# Mutating a nanobody against a Pseudomonas immunity protein

The starting design was a nanobody that lay against a Pseudomonas immunity protein, covering a helix and an adjoining loop with its CDR2, CDR3 and part of its framework.

Target sequence: MSIVEQIVKNESVEDVLTLFALNKGLPSLDMMFSRYRREVIISGEFLRVYRRLFDEGVLAPGDNIIAAKGPNWKEPKFLSDKRYAV

Starting nanobody: QVQLQESGGGLVQPGGSLRLSCAASGSISSSYSMGWYRQAPGKQREPVAISSFSGRAIYAEPVKGRFTISRDNAQNKVYLQMNSLKPEDTAVYYCWLFDYVTLAVSWGQGTQVTVSS

Computed backbone of the complex, before any changes:
Amino acid sequence: MSIVEQIVKNESVEDVLTLFALNKGLPSLDMMFSRYRREVIISGEFLRVYRRLFDEGVLAPGDNIIAAKGPNWKEPKFLSDKRYAV
Amino acid sequence: QVQLQESGGGLVQPGGSLRLSCAASGSISSSYSMGWYRQAPGKQREPVAISSFSGRAIYAEPVKGRFTISRDNAQNKVYLQMNSLKPEDTAVYYCWLFDYVTLAVSWGQGTQVTVSS
């Protein structure tokens, strides 16, 4: 199981998006969740959390449909805890 | 399509103030945020302030306490009051609009702010 698959399956949608939206556009993020955790897409949780992260300033608009760190961005706990191997 | 027009940039001495304005027009949904980015020469764009749809005013750390973002929802305008300006605030300031329905971002052309003694 890849590190990406482990993170998507085990961590909150909020924490996954806080990290991965910085280098993946919305279609790639959708595909990532559709592949590993489809219920998050079907329930509407993915888009609801994505919008909320922008509304709270965790994310901000970036270049080429990829988000940037917003003023309230902070490292997800799974990354600061080093839960997954490099 | 959404069009954004900034105004209010210029040259000011350190410690001075400027007020930026940005007007949005075109096909805008009922749910959107507006904000400001800036880009100094040789640097990457960085967020400055966000006026979120839920009514939050969110600031990057270097501008907290000095800049104030406000919004006129009836006219689809956002304002950035910049006080106690410093030379490091020198940049092109870009207005943006993020449409929560379409998930599309629109950018203004930018307005130059220069803080020089």

Residues are numbered sequentially along each chain, not by an antibody scheme. All structures and binding outcomes here were computed rather than measured.

On the helix, the target's Asp55 took hydrogen bonds from the binder's Phe53 backbone, Ser54 and Tyr100. In the loop, the target's Pro61 was surrounded by the binder's Tyr37, Trp96, Val105 and Trp107, while target Pro71 lay against the binder's Pro47, Ile50 and Ile58. Framework Arg45 formed a salt bridge with target Asp63. Each mutant was made from, and compared with, the best design so far, called the template.

## S52R/F53K/F98P

The mutant S52R/F53K/F98P came out far behind in the prediction and could not be placed reliably on the target. Binder Ser52 and Phe53 had contacted target Asp55, and Phe98 had rested on target Phe54. Long cationic side chains may have crowded the aspartate, or proline may have distorted CDR3, but these effects could not be separated.

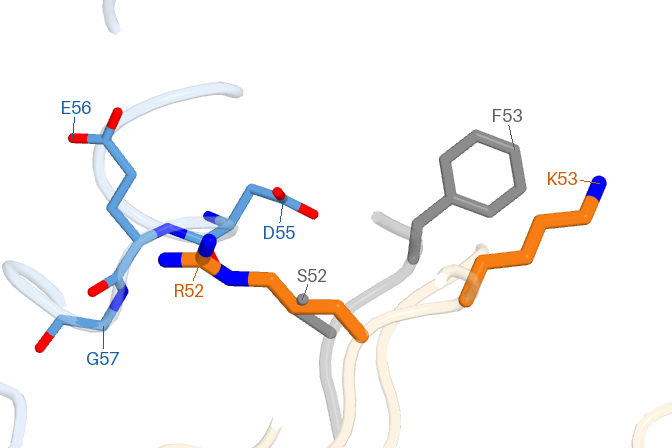
S52R and F53K laid onto the template's pose, with old side chains in gray, new ones in orange, and target Asp55, Glu56 and Gly57 in blue. Only one of the repeated predictions is pictured each time, with dashes for its possible hydrogen bonds; a bond that most other predictions lack is treated as absent in the text.

## I58V

I58V was predicted to impair binding. In CDR2, Ile58 had spanned the target's Glu56, Gly57 and Pro71. Valine, one carbon smaller, kept the last two but lost Glu56, suggesting that isoleucine's extra reach mattered.

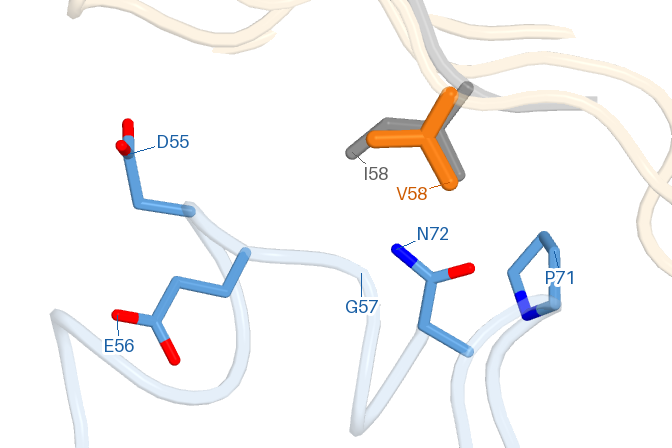
I58V beside target Glu56, Gly57 and Pro71.

## Y100R

Y100R gave a predicted gain and became the template. This CDR3 position kept its backbone hydrogen bond to target Arg51, but its side chain left target Asp55 and lay along Arg51, despite their like charges. Binder Ser52 gained a hydrogen bond to Asp55, Phe53 settled against the same residue, and the Val101 backbone bonded to Arg51. These additions may have outweighed the repulsion and the packing lost by binder Tyr37 and Arg56.

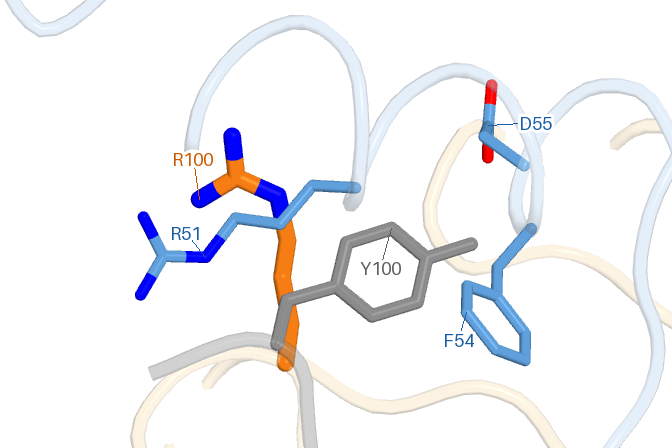
Y100R with target Arg51, Phe54 and Asp55.

## R56S

With R56S, the design fell behind in the prediction. Binder Arg56 had only grazed the target's Asp55, Glu56 and Asn72, and serine made no lasting contact. Binder Ser52 and Phe53 lost their hydrogen bonds to Asp55, although Arg100 gained a salt bridge to it. Arg56 may therefore have helped indirectly, by holding CDR2 in position.

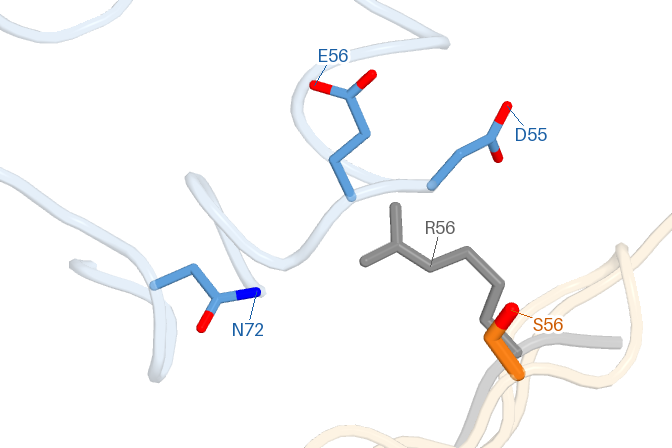
R56S near target Asp55, Glu56 and Asn72.

## I58V with Arg100 present

Repeated on the Arg100 template, I58V produced a large predicted loss. Valine now lost both Glu56 and Gly57 of the target and held only Pro71. A new contact between binder Pro47 and target Gly70 apparently did not compensate.

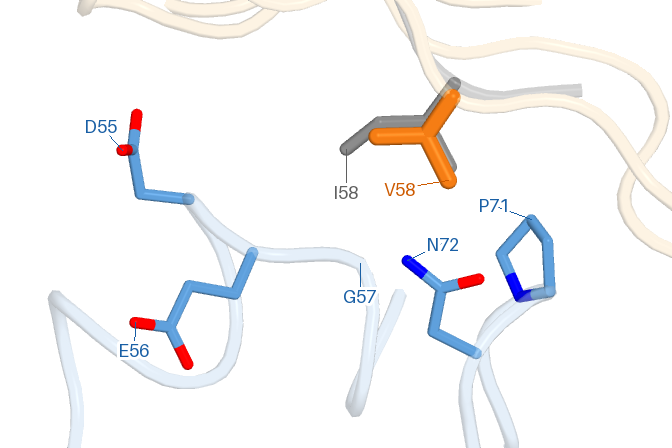
I58V and the target's Glu56, Gly57 and Pro71.

## F53N

F53N was predicted to impair binding severely. Binder Phe53 had both leaned on target Asp55 and bonded to it through the backbone, whereas asparagine hardly reached it. The flanking Ser52 and Ser54 also lost their hydrogen bonds to Asp55. Binder Arg100 again formed a salt bridge there, which seemed a poor substitute for the CDR2 network.

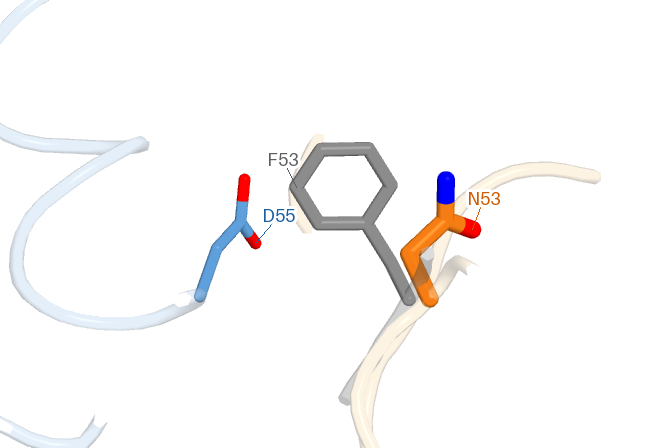
F53N next to target Asp55.

## S52E/R100Y/V105I

Combining S52E/R100Y/V105I led to a large predicted loss, with no dependable bound arrangement. Glutamate replaced a serine that had bonded to target Asp55, so charge repulsion was a plausible cause. However, the binder residues facing target Arg51 and Pro61 changed too, and no single mutation could be blamed.

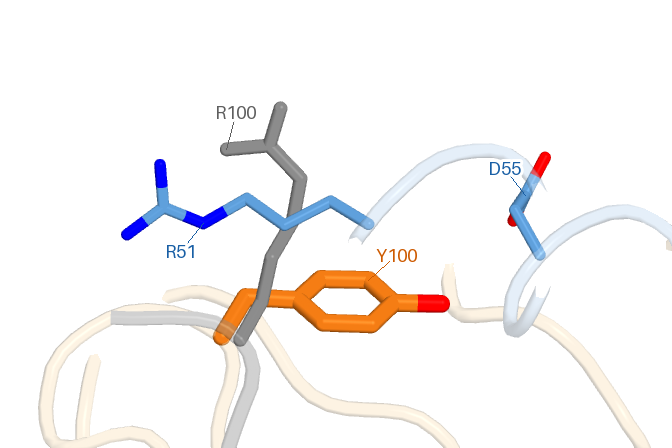
R100Y laid onto the template's pose, beside target Arg51 and Asp55.

## F53E/I58T/R100Q

The prediction put F53E/I58T/R100Q far behind the template and left its position on the target uncertain. The mutations brought an acid near target Asp55, put a smaller, more polar residue over target Pro71, and removed the arginine lying along target Arg51. Any of these could have contributed.

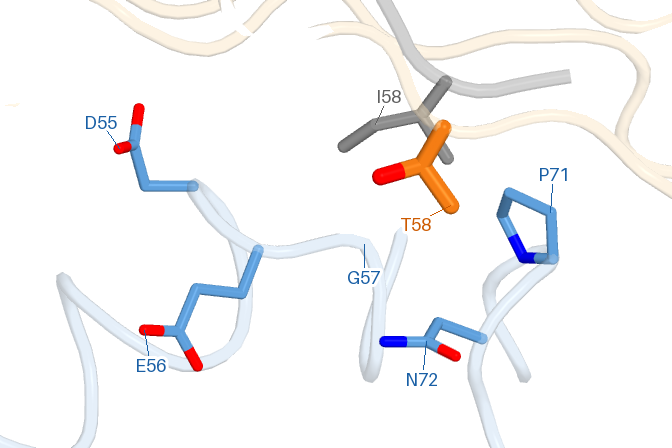
I58T with target Glu56, Gly57 and Pro71.

## R56T

R56T came out behind in the prediction. Like serine, threonine had no stable contact with the target. Binder Ser52 and Phe53 again lost their hydrogen bonds to target Asp55 as Arg100 paired with it, strengthening the idea that Arg56 supported its CDR2 neighbours.

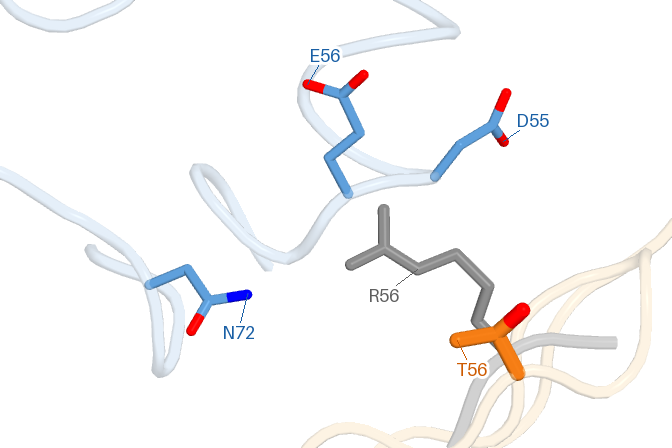
R56T near target Asp55, Glu56 and Asn72.

## R100L

A predicted loss followed R100L. Leucine preserved the backbone hydrogen bond to target Arg51 but did not lie against that residue. The binder also lost the Ser52 hydrogen bond and Phe53 packing at target Asp55, both of which had arrived with arginine. A branched aliphatic side chain seemed less suited to this charged stretch of helix.

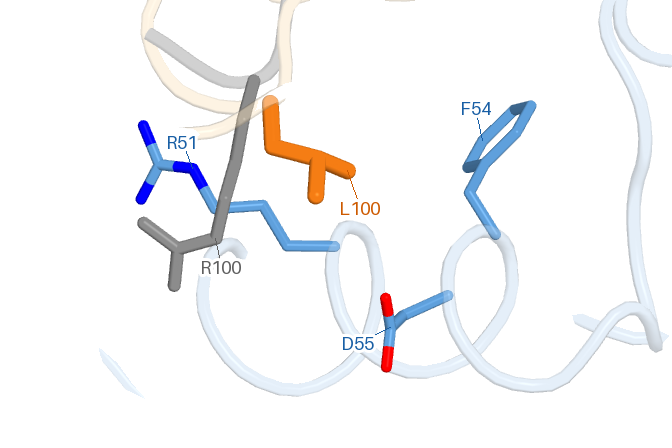
R100L with target Arg51, Phe54 and Asp55.

## I58D/F98W/V105P

I58D/F98W/V105P was predicted to impair binding greatly, and no trustworthy complex emerged. All three binder positions had made nonpolar contacts, Ile58 with target Pro71 and the other two with target Pro61. A buried charge, a larger ring and a constrained backbone were each possible explanations.

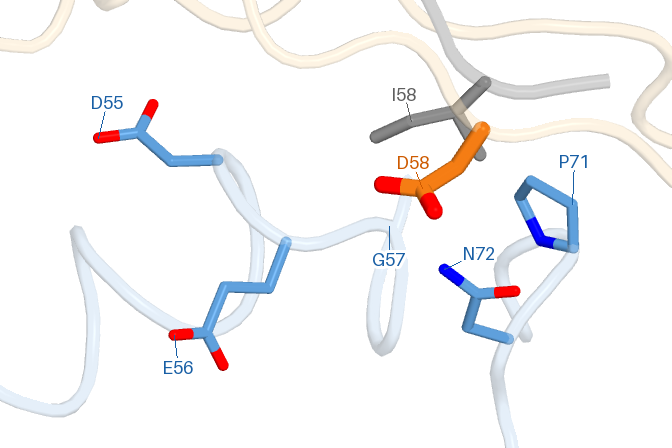
I58D beside target Glu56, Gly57 and Pro71.

## R100Y/V101Q/V105W

R100Y/V101Q/V105W came out ahead in the prediction, and all three mutations were carried forward. Where binder Val105 had touched only target Pro61, tryptophan also reached the target's Phe54, Gly62, Ile65, Ile66 and Ala67, and hydrogen-bonded to the backbone of Gly62 and Asn64. Binder Trp107 gained packing and a hydrogen bond at Gly62 as well.

The restored Tyr100 contacted target Arg51 and bonded to target Asp55, while Gln101 lost the backbone bond that valine had made to Arg51. The broad indole filling space along the target loop was the most conspicuous change, but no mutant tested it alone.

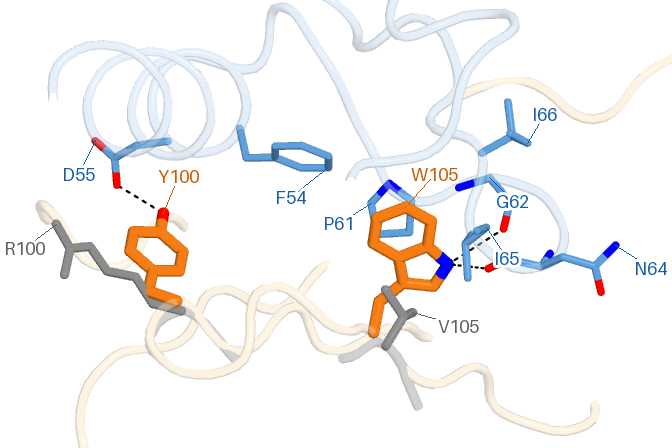
V105W and R100Y with target Phe54, Asp55, Pro61, Gly62, Asn64, Ile65 and Ile66.

## F98Q

F98Q was predicted to improve binding and entered the template. Glutamine rested on target Phe54 just as phenylalanine had, so the local contact did not explain the gain. Elsewhere in the binder, Ser52 bonded to the backbone of target Asp55, Phe53 regained its packing there, and the Gln101 backbone bonded to target Arg51. Meanwhile binder Tyr100 released Asp55, and Leu103 left target Leu26. The slimmer side chain may have let both loops settle differently on the helix.

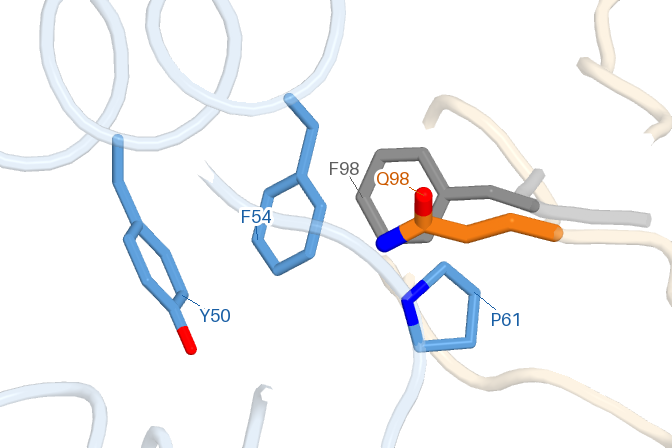
F98Q among target Tyr50, Phe54 and Pro61.

## Y100F

Y100F left predicted binding essentially unchanged, so the template kept tyrosine. Both rings lay against target Arg51 with the same backbone hydrogen bond, suggesting that the hydroxyl contributed little in this setting.

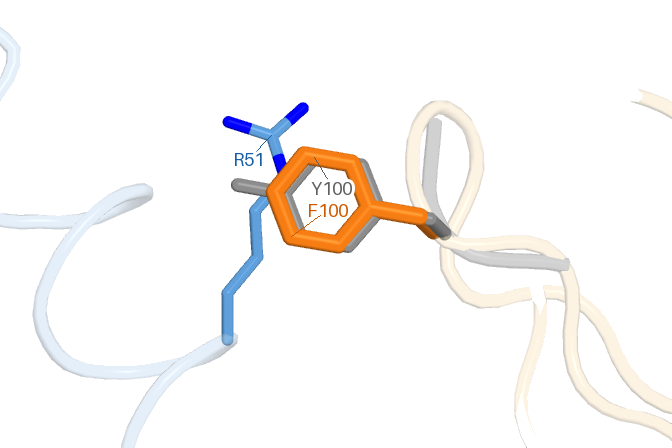
Y100F beside target Arg51.

## F53L/R56G/T102I

F53L/R56G/T102I brought a large predicted loss. In the binder, Leu53 kept its backbone bond to target Asp55 but lost the packing, Gly56 made no persistent contact, and Ile102 only brushed target Leu26, as threonine had. Binder Ser52 lost its hydrogen bonds to Asp55, and Tyr100 shifted from target Arg51 to Asp55. This resembled the earlier CDR2 disturbances, although the three mutations were not separated.

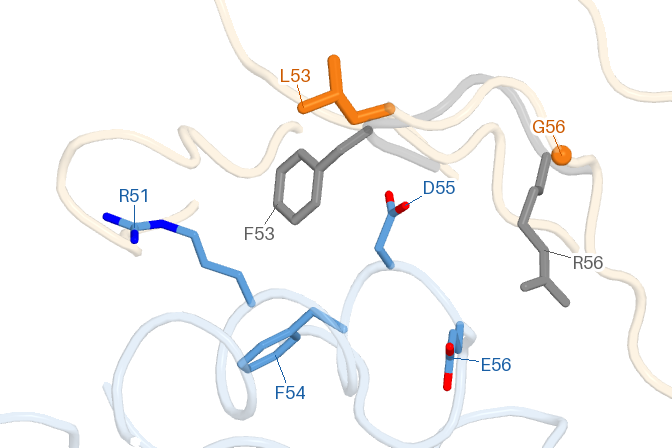
F53L and R56G with target Arg51, Phe54, Asp55 and Glu56.

## I50P

I50P fell far behind in the prediction, without a well-defined binding position. Binder Ile50 had helped cover target Pro71. Proline lacks a backbone amide hydrogen and may have disrupted the strand leading into the CDR2 turn, besides removing that cover.

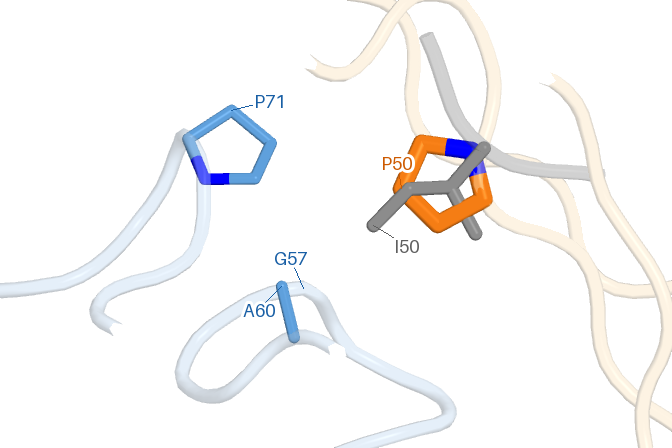
I50P near target Gly57, Ala60 and Pro71.

## The final design: F98Q/V101Q/V105W

The best design was the template established by F98Q. It differed from the start by F98Q/V101Q/V105W, with position 100 back at tyrosine. It came out far ahead of the starting nanobody in the prediction, and its interface was modelled with confidence.

Final nanobody: QVQLQESGGGLVQPGGSLRLSCAASGSISSSYSMGWYRQAPGKQREPVAISSFSGRAIYAEPVKGRFTISRDNAQNKVYLQMNSLKPEDTAVYYCWLQDYQTLAWSWGQGTQVTVSS

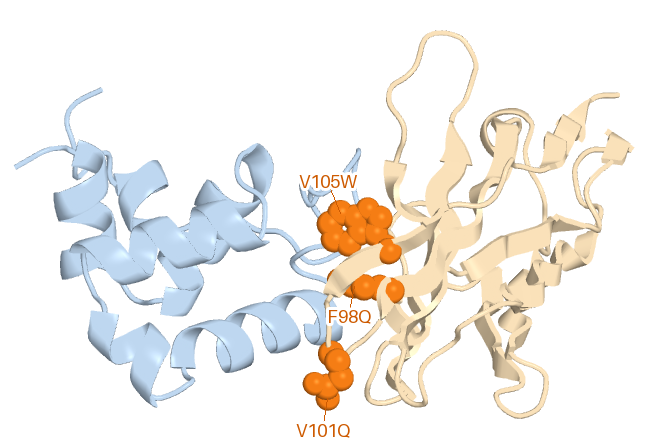
The final complex, with the target in pale blue, the binder in pale orange, and the F98Q, V101Q and V105W side chains as orange spheres.

## What this target wants from a binder

At the helix, the predictions favored a CDR2 hydrogen-bond network around target Asp55, built from small hydroxyl residues at binder positions 52 and 54 with phenylalanine between them. Arg56 was preferred nearby despite little direct contact. Target Arg51 was met by the CDR3 backbone and a side chain at 100 that could lie along it: arginine in the early background, tyrosine or phenylalanine in the final one. With Trp105 present, glutamine was favored over phenylalanine at binder position 98.

Along the target loop, the favored design surrounded Pro61 with aromatic residues, extended Trp105 toward target Ile65 and Ile66, and retained the salt bridge from Arg45 to target Asp63. Target Pro71 was best covered by isoleucines at binder positions 50 and 58.

The predictions argued against shortening Ile58, putting proline at 50, asparagine at 53 or leucine at 100, and replacing Arg56 with a small residue. Every combination that introduced a charged residue into CDR2 also fell far behind, although charge was never tested alone.